# Reading a minibinder's interface with an archaeal DUF1653 protein

A tyrosine stands out from a strand of the target, an archaeal DUF1653 domain-containing protein, offering both an aromatic ring to pack against and a hydroxyl for hydrogen bonding. The structures and outcomes that follow all come from computation, and experiments might show different effects on binding.

Target sequence: MKNFRYLKIKYEGLPKAGEIYRNFKGRKYVINGLTVDADDNQGRLRIEYTSLEDCEKYKSGTRFSSSLERFCGEKIIDEDNNIFKKGDIVKRFIKVYPITDGAKK

Starting binder, 78 residues: GITVSREGEEITIFASPSQSAALLLLRKLESKARKSKKISYKVELDGNSVTVTFEFDEDSEDDDDVEADLKAFLKAVQ

Modelled complex:
């Protein structure tokens, strides 16, 4: 039945250190880089990023870590809010491009 | 877009991290690799590109499960 020995999944377009992303709540973060989870049961990629804005729970400058799957994945909105309605499917993080005179004109 | 190519016994899936079908497949395969000594798992970083390689021993007991996951993925991306 199986007629292959290798299955490769190649990801391109990963977040790069220094890039700015906005989460689904509208808050901005800067990417620090990628790390490999060193635990035997968790040998997965993580994206580390730093908050650029205060929120209720965390100050600006707080460093976070999320799995690749969670950072790059989608969220189903579970309650109406100022931005989205219940049931909306949204990306958890969207890249924010640098503002230049040419980019905004 | 997702691209799937095949060369002999090697299948390669090219995806962006925002492709939920590819992330679901990755999660399922990682779970199987964690539970099976017949499935090897390697992560290679090259700049801002990542390749995750699953190698299946010829005697892997998870052949049917892996093929079902791959078929579901292929259907989802068409």
């Amino acid at each position: 039945m199986k007629n292959f020995r290798y299955l490769k999944i190649k990801y391109e377009g990963l977040p790069k250190a220094g890039e700015i992303y906005r989460n689904f709540k509208g808050r901005k973060y800067v990417i620090n880089g990628l790390t490999v989870d060193a635990d035997d049961n968790q040998g997965r990629l993580r994206i580390e990023y730093t908050s650029l804005e205060d929120c209720e729970k965390y100050k600006s400058g707080t460093r976070f870590s999320s799995s690749l799957e969670r950072f790059c994945g989608e969220k189903i909105i579970d309650e109406d809010n100022n931005i989205f309605k219940k049931g909306d499917i949204v990306k958890r993080f969207i890249k924010v491009y640098p503002i230049t005179d040419g980019a905004k004109k | 877009g997702i691209t799937v190519s095949r060369e002999g016994e090697e299948i390669t899936i090219f995806a962006s991290p925002s492709q939920s079908a590819a992330l679901l497949l990755l999660r399922k395969l990682e779970s199987k690799a964690r539970k099976s000594k017949k499935i090897s798992y390697k992560v290679e970083l090259d700049g801002n590109s990542v390749t995750v390689t699953f190698e299946f021993d010829e005697d892997s007991e998870d052949d049917d499960d892996v093929e079902a996951d791959l078929k579901a993925f292929l259907k989802a991306v068409q």

That tyrosine is the target's Tyr11. The binder's second and fourth strands flank the strand that carries it, pairing through backbone hydrogen bonds, while the binder's first helix lies over the target's Ile9 and Tyr11. Each mutant makes a substitution in the current lead, initially the starting binder, and is compared with it. Only a mutant that comes out ahead replaces the lead.

## The paired strands and the acidic stretch beyond them

What happens when F56Q puts a polar side chain on the binder's fourth strand? The mutant comes out level in the prediction. Phe56 rests against the target's Lys2, Phe4 and Leu7, whereas glutamine touches Phe4 and Arg5 and hydrogen-bonds to the Phe4 backbone. Strand pairing with Arg5 survives, and the new bond may offset the lost aromatic surface.

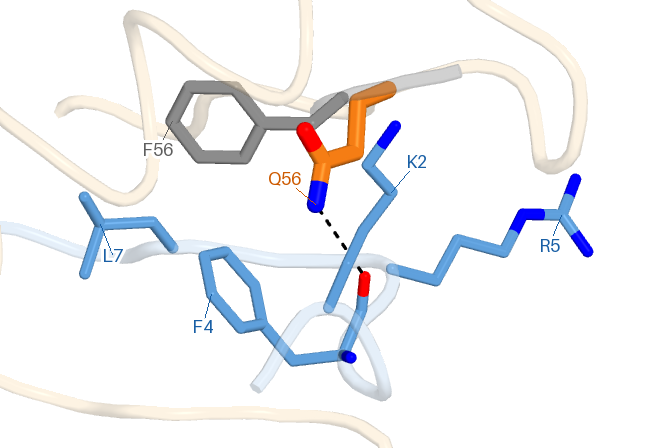
F56Q, with the old side chain in gray, the new one in orange, and the target's Lys2, Phe4, Arg5 and Leu7 in blue. Dashes in these pictures mark polar contacts in a single prediction; the text follows the consensus of the predictions, so the two can differ.

How does the binder's second helix take the charge reversal D64R? The prediction is about unchanged. Neither aspartate nor arginine keeps a steady contact with the target, which probably explains the indifference, although binder Phe56 does slip off the target's Leu7.

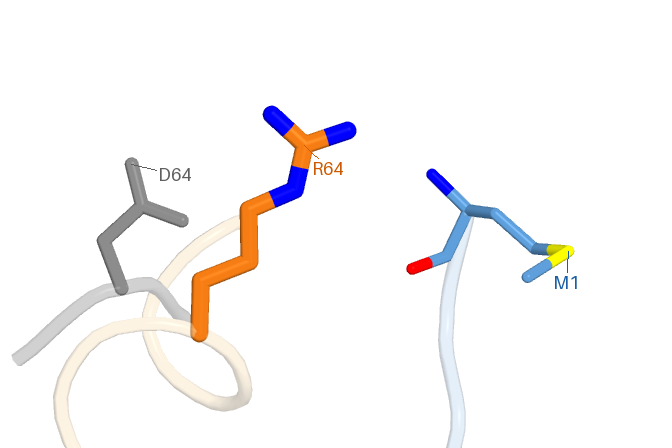
D64R near the target's Met1, with the old binder laid onto the new pose.

And E10H, on the binder's second strand? It ties with the current lead in the prediction. Glu10 lies against the target's Tyr6 and Lys8 and forms a salt bridge with the lysine; histidine keeps only Tyr6. The binder's first helix meanwhile gains contacts with the target's Tyr11. Either these compensate or the salt bridge contributes little.

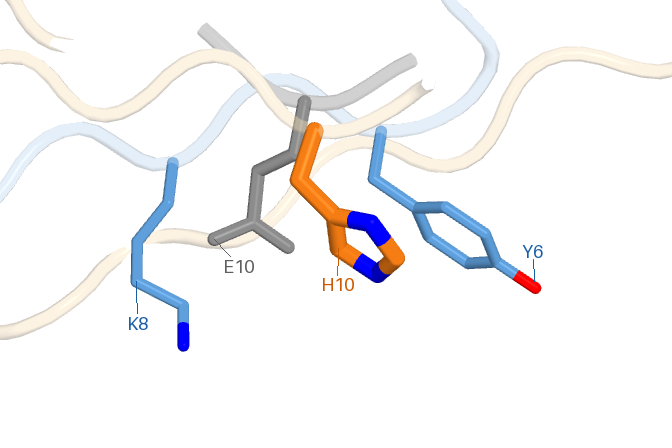
E10H beside the target's Tyr6 and Lys8.

What if D64N simply removes the charge at binder position 64? Again the prediction barely moves. Asparagine, like aspartate, makes no lasting contact with the target, so negative, positive and neutral side chains all appear acceptable here.

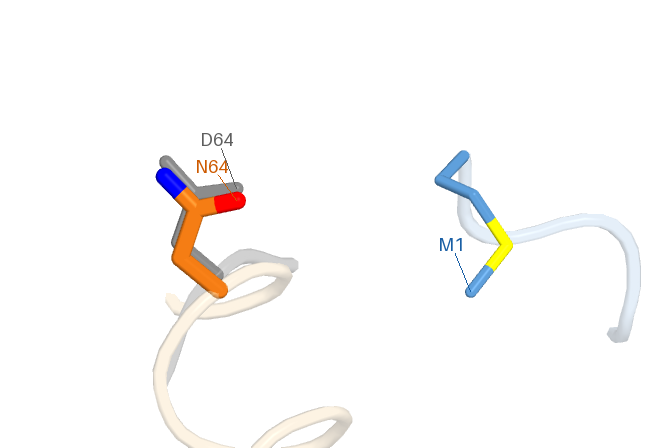
D64N near the target's Met1.

What does F54L do on the binder's fourth strand? This mutant comes out ahead in the prediction and becomes the current lead. Phe54 meets the target's Leu7 only through the backbone, while leucine adds side-chain packing against it. Nearby, binder Glu30 settles against the target's Ile9 and hydrogen-bonds to Tyr11, as binder Ile13 and Leu25 leave Ile9. Leucine plausibly fits this hydrophobic patch better than a flat ring and lets its neighbors rearrange.

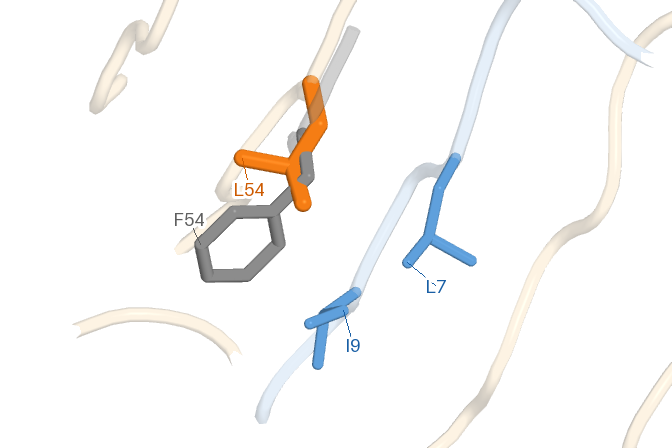
F54L beside the target's Leu7 and Ile9.

How much difference does a single carbon make, with I13V on the binder's second strand? Enough to put the mutant behind in the prediction. Valine preserves the backbone bonds to the target's Lys8 and Lys10 but loses isoleucine's contact with Leu7. Binder Glu30 also stops packing against the target's Ile9 and Tyr11, suggesting that the shorter side chain loosens the whole patch.

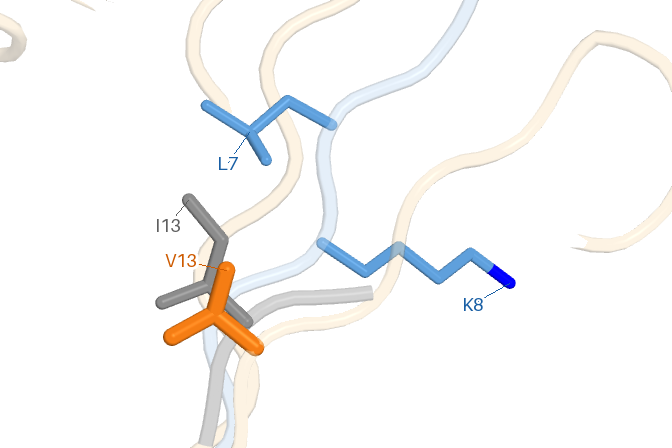
I13V beside the target's Leu7 and Lys8.

What comes of D57E, in the loop after the binder's fourth strand? The mutant comes out behind in the prediction. The backbone of Asp57 hydrogen-bonds to the target's Lys2, while Glu57 has no steady contact. Since the charge is conserved and the lost bond involves the main chain, a change in loop shape is a possible cause.

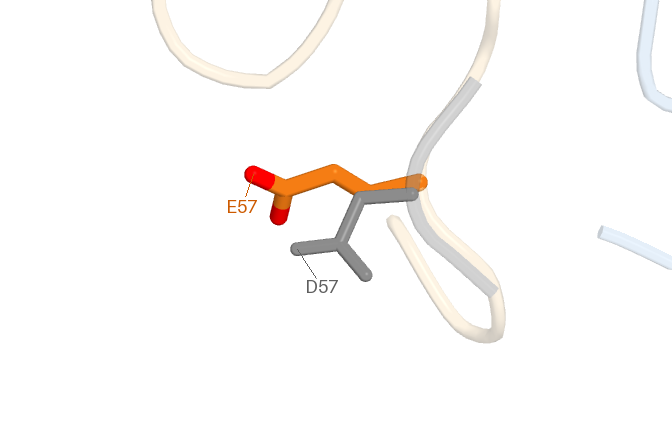
D57E, with no target residue close enough to be drawn.

## Around the target's Ile9 and Tyr11

What is the effect of E30A, on the binder's first helix? In the prediction it falls behind the current lead. Glu30 lays its carbon chain against the target's Ile9 and Tyr11 and hydrogen-bonds to the tyrosine; alanine touches only Gln42. Binder Leu54 also loses its packing on the target's Leu7. Other residues gain contacts, but apparently too little to replace glutamate's combination of reach and polarity.

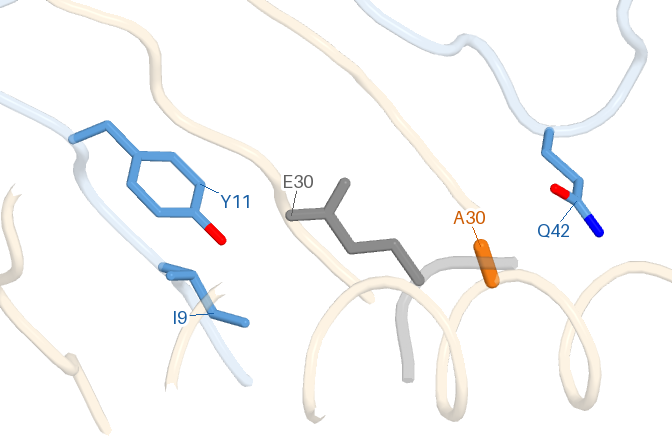
E30A among the target's Ile9, Tyr11 and Gln42.

How does another alanine substitution fare, V50A on the binder's fourth strand? It comes out ahead in the prediction and joins F54L in the current lead. Val50 presses against the target's Tyr11, Leu14 and Leu45. Alanine retains only the Leu45 contact and the backbone bond to Tyr11, but binder Asn48 now pairs with the backbone of the target's Leu14, and binder Glu58 forms a salt bridge with the target's Arg5. A smaller side chain may let the adjoining loop lie closer.

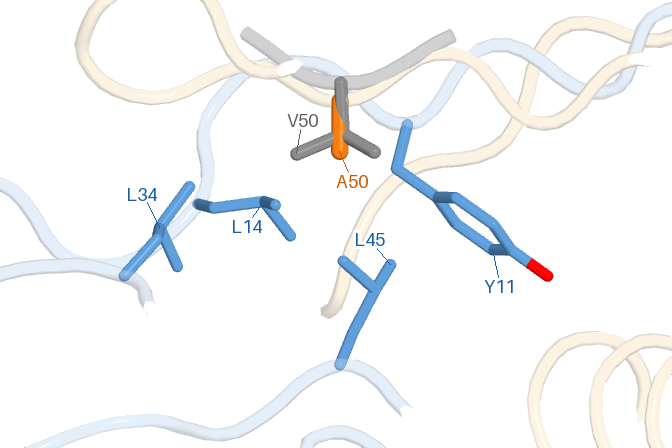
V50A among the target's Tyr11, Leu14, Leu34 and Leu45.

What about shortening binder position 54 with L54V? The prediction puts this mutant far behind. Valine keeps the backbone bond to the target's Leu7 but no longer packs against it, and binder Glu30 loses both its Ile9 contact and its hydrogen bond to the target's Tyr11. With phenylalanine also faring worse than leucine, the position seems to select for a particular shape and reach.

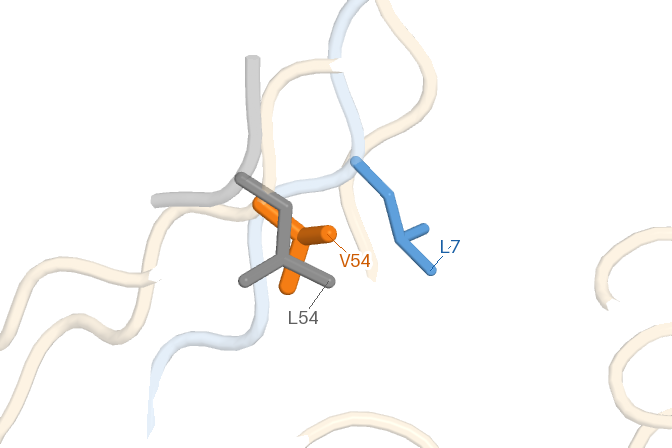
L54V beside the target's Leu7.

Where does E30R, a charge reversal on the binder's first helix, end up? Far behind the current lead in the prediction. Arginine gives up the target's Ile9 and Tyr11 and lies against the like-charged Arg44. It does form a salt bridge with the target's Glu69, but binder Arg27 loses its own bridge to that residue. The likely balance is a lost tyrosine bond and added repulsion for little electrostatic return.

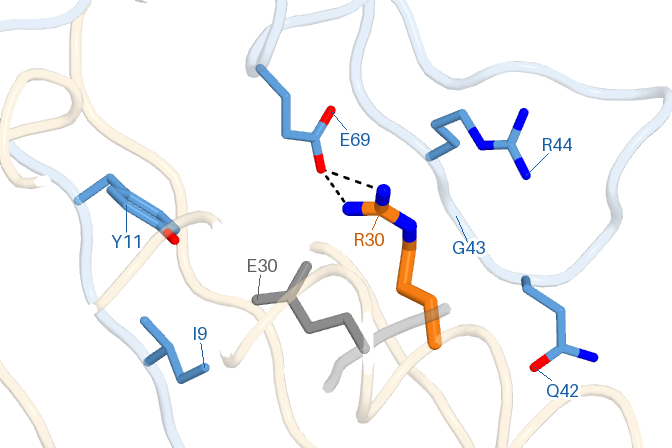
E30R with the target's Ile9, Tyr11, Arg44 and Glu69.

What does the more hydrophobic T12I bring to the binder's second strand? The mutant comes out even in the prediction. Threonine touches the target's Lys10, and isoleucine touches Lys8 as well. Lysine side chains are flexible, so extra contact with them may be worth little.

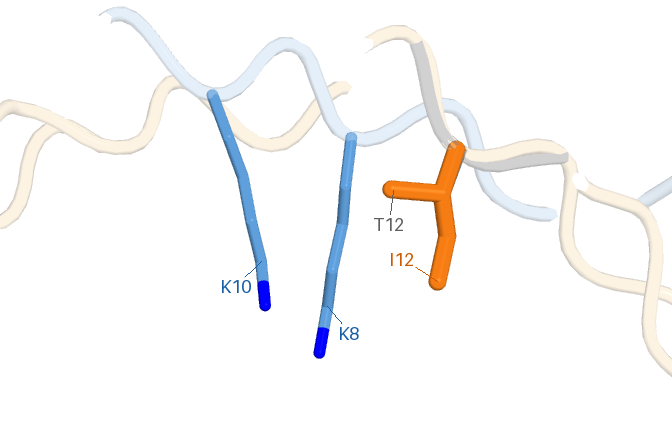
T12I beside the target's Lys8 and Lys10.

How does E30D compare, keeping the binder's charge on a shorter side chain? It comes out far behind in the prediction. Aspartate makes no steady target contact, losing glutamate's hold on Ile9 and Tyr11, and binder Tyr41 loses its hydrogen bond to the target's Gly43 backbone. Negative charge alone seems insufficient without the length to reach the tyrosine.

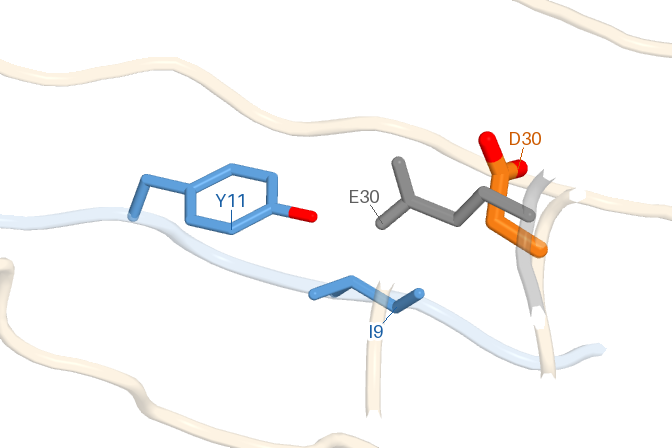
E30D near the target's Ile9 and Tyr11.

## The flank by the target's Arg44, and the binder's loops

What follows from reversing a charge with R27E, a turn earlier on the binder's first helix? The mutant moves ahead in the prediction, and the current lead now carries R27E+V50A+F54L. Arg27 touches the target's Leu45 and forms a salt bridge with Glu69. Glutamate bridges to the target's Arg44 instead, while staying against the like-charged Glu69. The new pairing appears to outweigh that repulsion, perhaps because binder Arg34 also puts positive charge near Arg44.

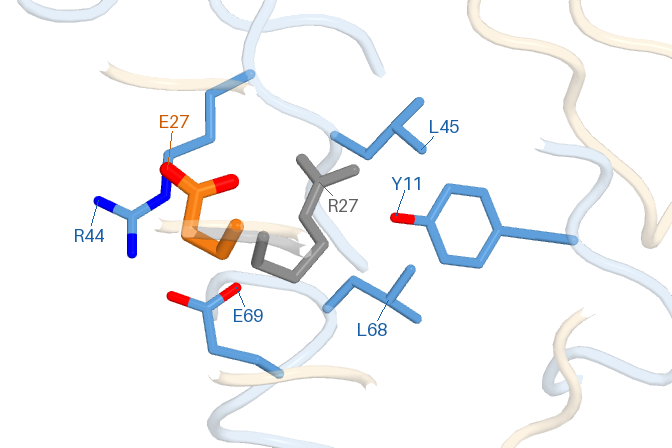
R27E among the target's Tyr11, Arg44, Leu45, Leu68 and Glu69.

How does shortening an acid play out in the loop before the binder's second strand, with E9D? The prediction shows no real change, and Glu9 stays. Both residues touch the target's Phe4 and Arg5 and make backbone bonds with Arg5 and Tyr6; aspartate also touches the Tyr6 residue more directly. Main-chain pairing probably does most of the work here.

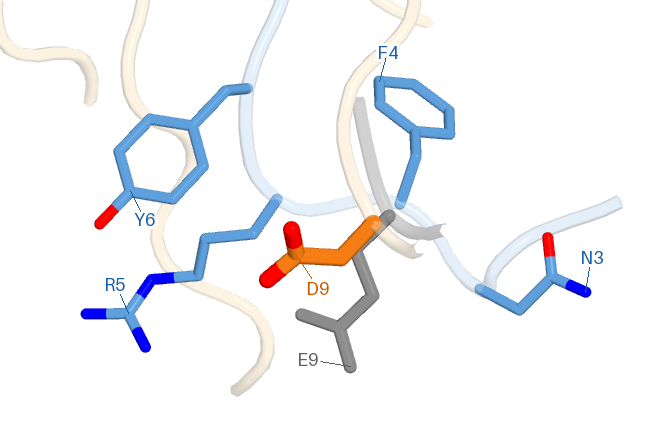
E9D beside the target's Asn3, Phe4, Arg5 and Tyr6.

What happens when V43T swaps a methyl for a hydroxyl on the binder's third strand? This mutant comes out behind in the prediction. Valine packs against the target's Gly43, whereas threonine hydrogen-bonds to that backbone and touches Val36. Binder Glu27 loses its packing on the target's Arg44, and binder Arg34 comes off Gly43. The added bond may not repay the disturbance, or the cost of taking a hydroxyl out of water.

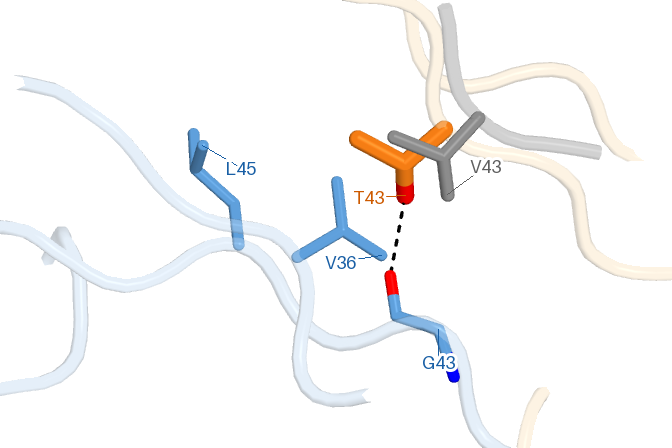
V43T among the target's Val36, Gly43 and Leu45.

What does E30R do now that the binder has glutamate at position 27? Once more the prediction leaves it far behind. Arginine abandons the target's Ile9 and Tyr11, touches Gln42 and sits near the positive Arg44, this time without a bridge to Glu69. Binder Glu27 also stops packing against the target's Arg44 and Glu69. The same result in both backgrounds suggests that arginine suits the position itself poorly.

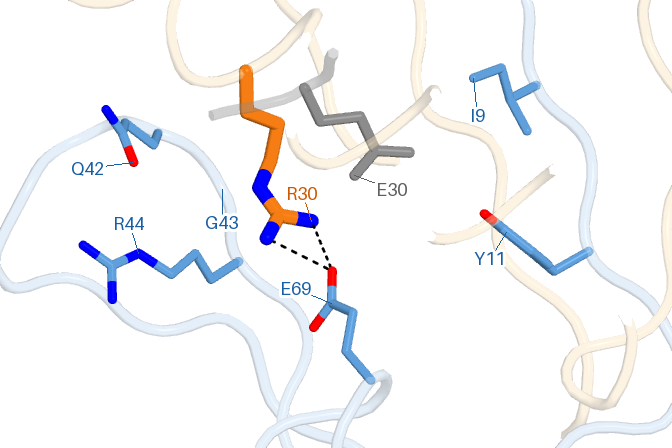
E30R with the target's Ile9, Tyr11, Gln42, Arg44 and Glu69.

And Y41V, which replaces a ring on the binder's third strand? It comes out behind the current lead in the prediction. Tyr41 rests on the target's Gly43 and hydrogen-bonds to its backbone, while valine makes no steady contact. Binder Glu27 and Arg34 find new hydrogen bonds to the target's backbone, but these apparently fail to replace the tyrosine's long, polar-tipped side chain.

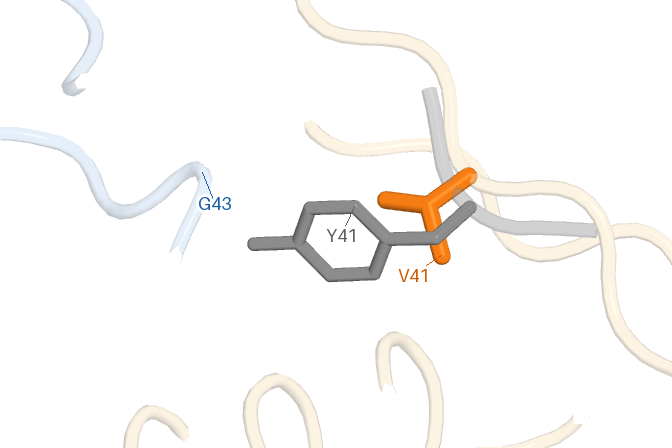
Y41V near the target's Gly43.

What does D59S change, in the binder loop before the second helix? Very little: the mutant is level in the prediction and is not carried forward. Neither aspartate nor serine holds a contact with the target, consistent with a position that contributes little to the interface.

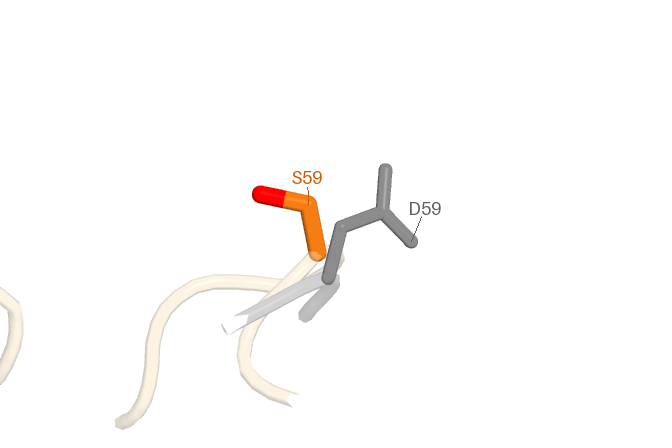
D59S, with no target residue close enough to be drawn.

## The interface as a whole

The best design is R27E+V50A+F54L. It comes out far ahead of the starting binder in the prediction, and its interface is modelled with confidence.

Its sequence: GITVSREGEEITIFASPSQSAALLLLEKLESKARKSKKISYKVELDGNSATVTLEFDEDSEDDDDVEADLKAFLKAVQ

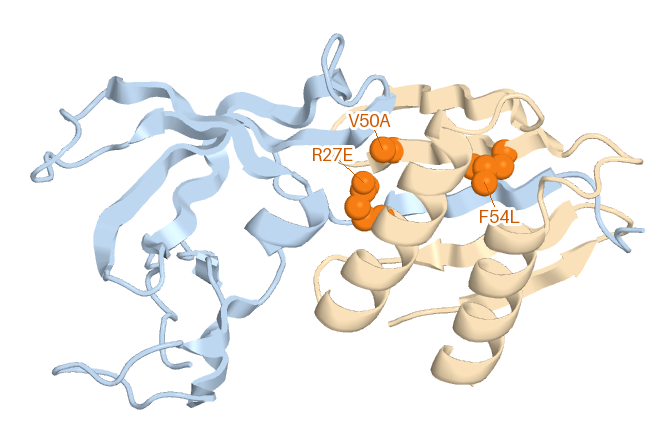
The whole final complex, with the target in pale blue, the binder in pale orange and the side chains that differ from the start as orange spheres.

The predictions favor a binder that pairs its strands along both sides of the target's Arg5 to Glu12 stretch and covers Leu7, Ile9 and Tyr11 with closely fitted side chains. Against Leu7, they prefer leucine at binder position 54 to phenylalanine or valine, and isoleucine at 13 to valine. At binder position 50, alanine is favored over valine, possibly because it leaves room for backbone pairing with the target's Leu14.

Glutamate at binder position 30 is the most sensitive choice tested, packing on the target's Ile9 and hydrogen-bonding to Tyr11. Alanine falls behind there, and aspartate and arginine far behind. On the flank, the predictions favor glutamate at binder position 27 to pair with the target's Arg44, with tyrosine at 41 and valine at 43 against the target's Gly43. In the binder's loop, aspartate is preferred to glutamate at 57.

Binder positions 9, 10, 12, 56, 59 and 64 tolerate the substitutions tried. What the predictions advise against is shortening the side chains that reach the target's Leu7, Tyr11 or Gly43, placing arginine at binder position 30 beside the target's Arg44, and accepting a new polar contact that unsettles its neighbors.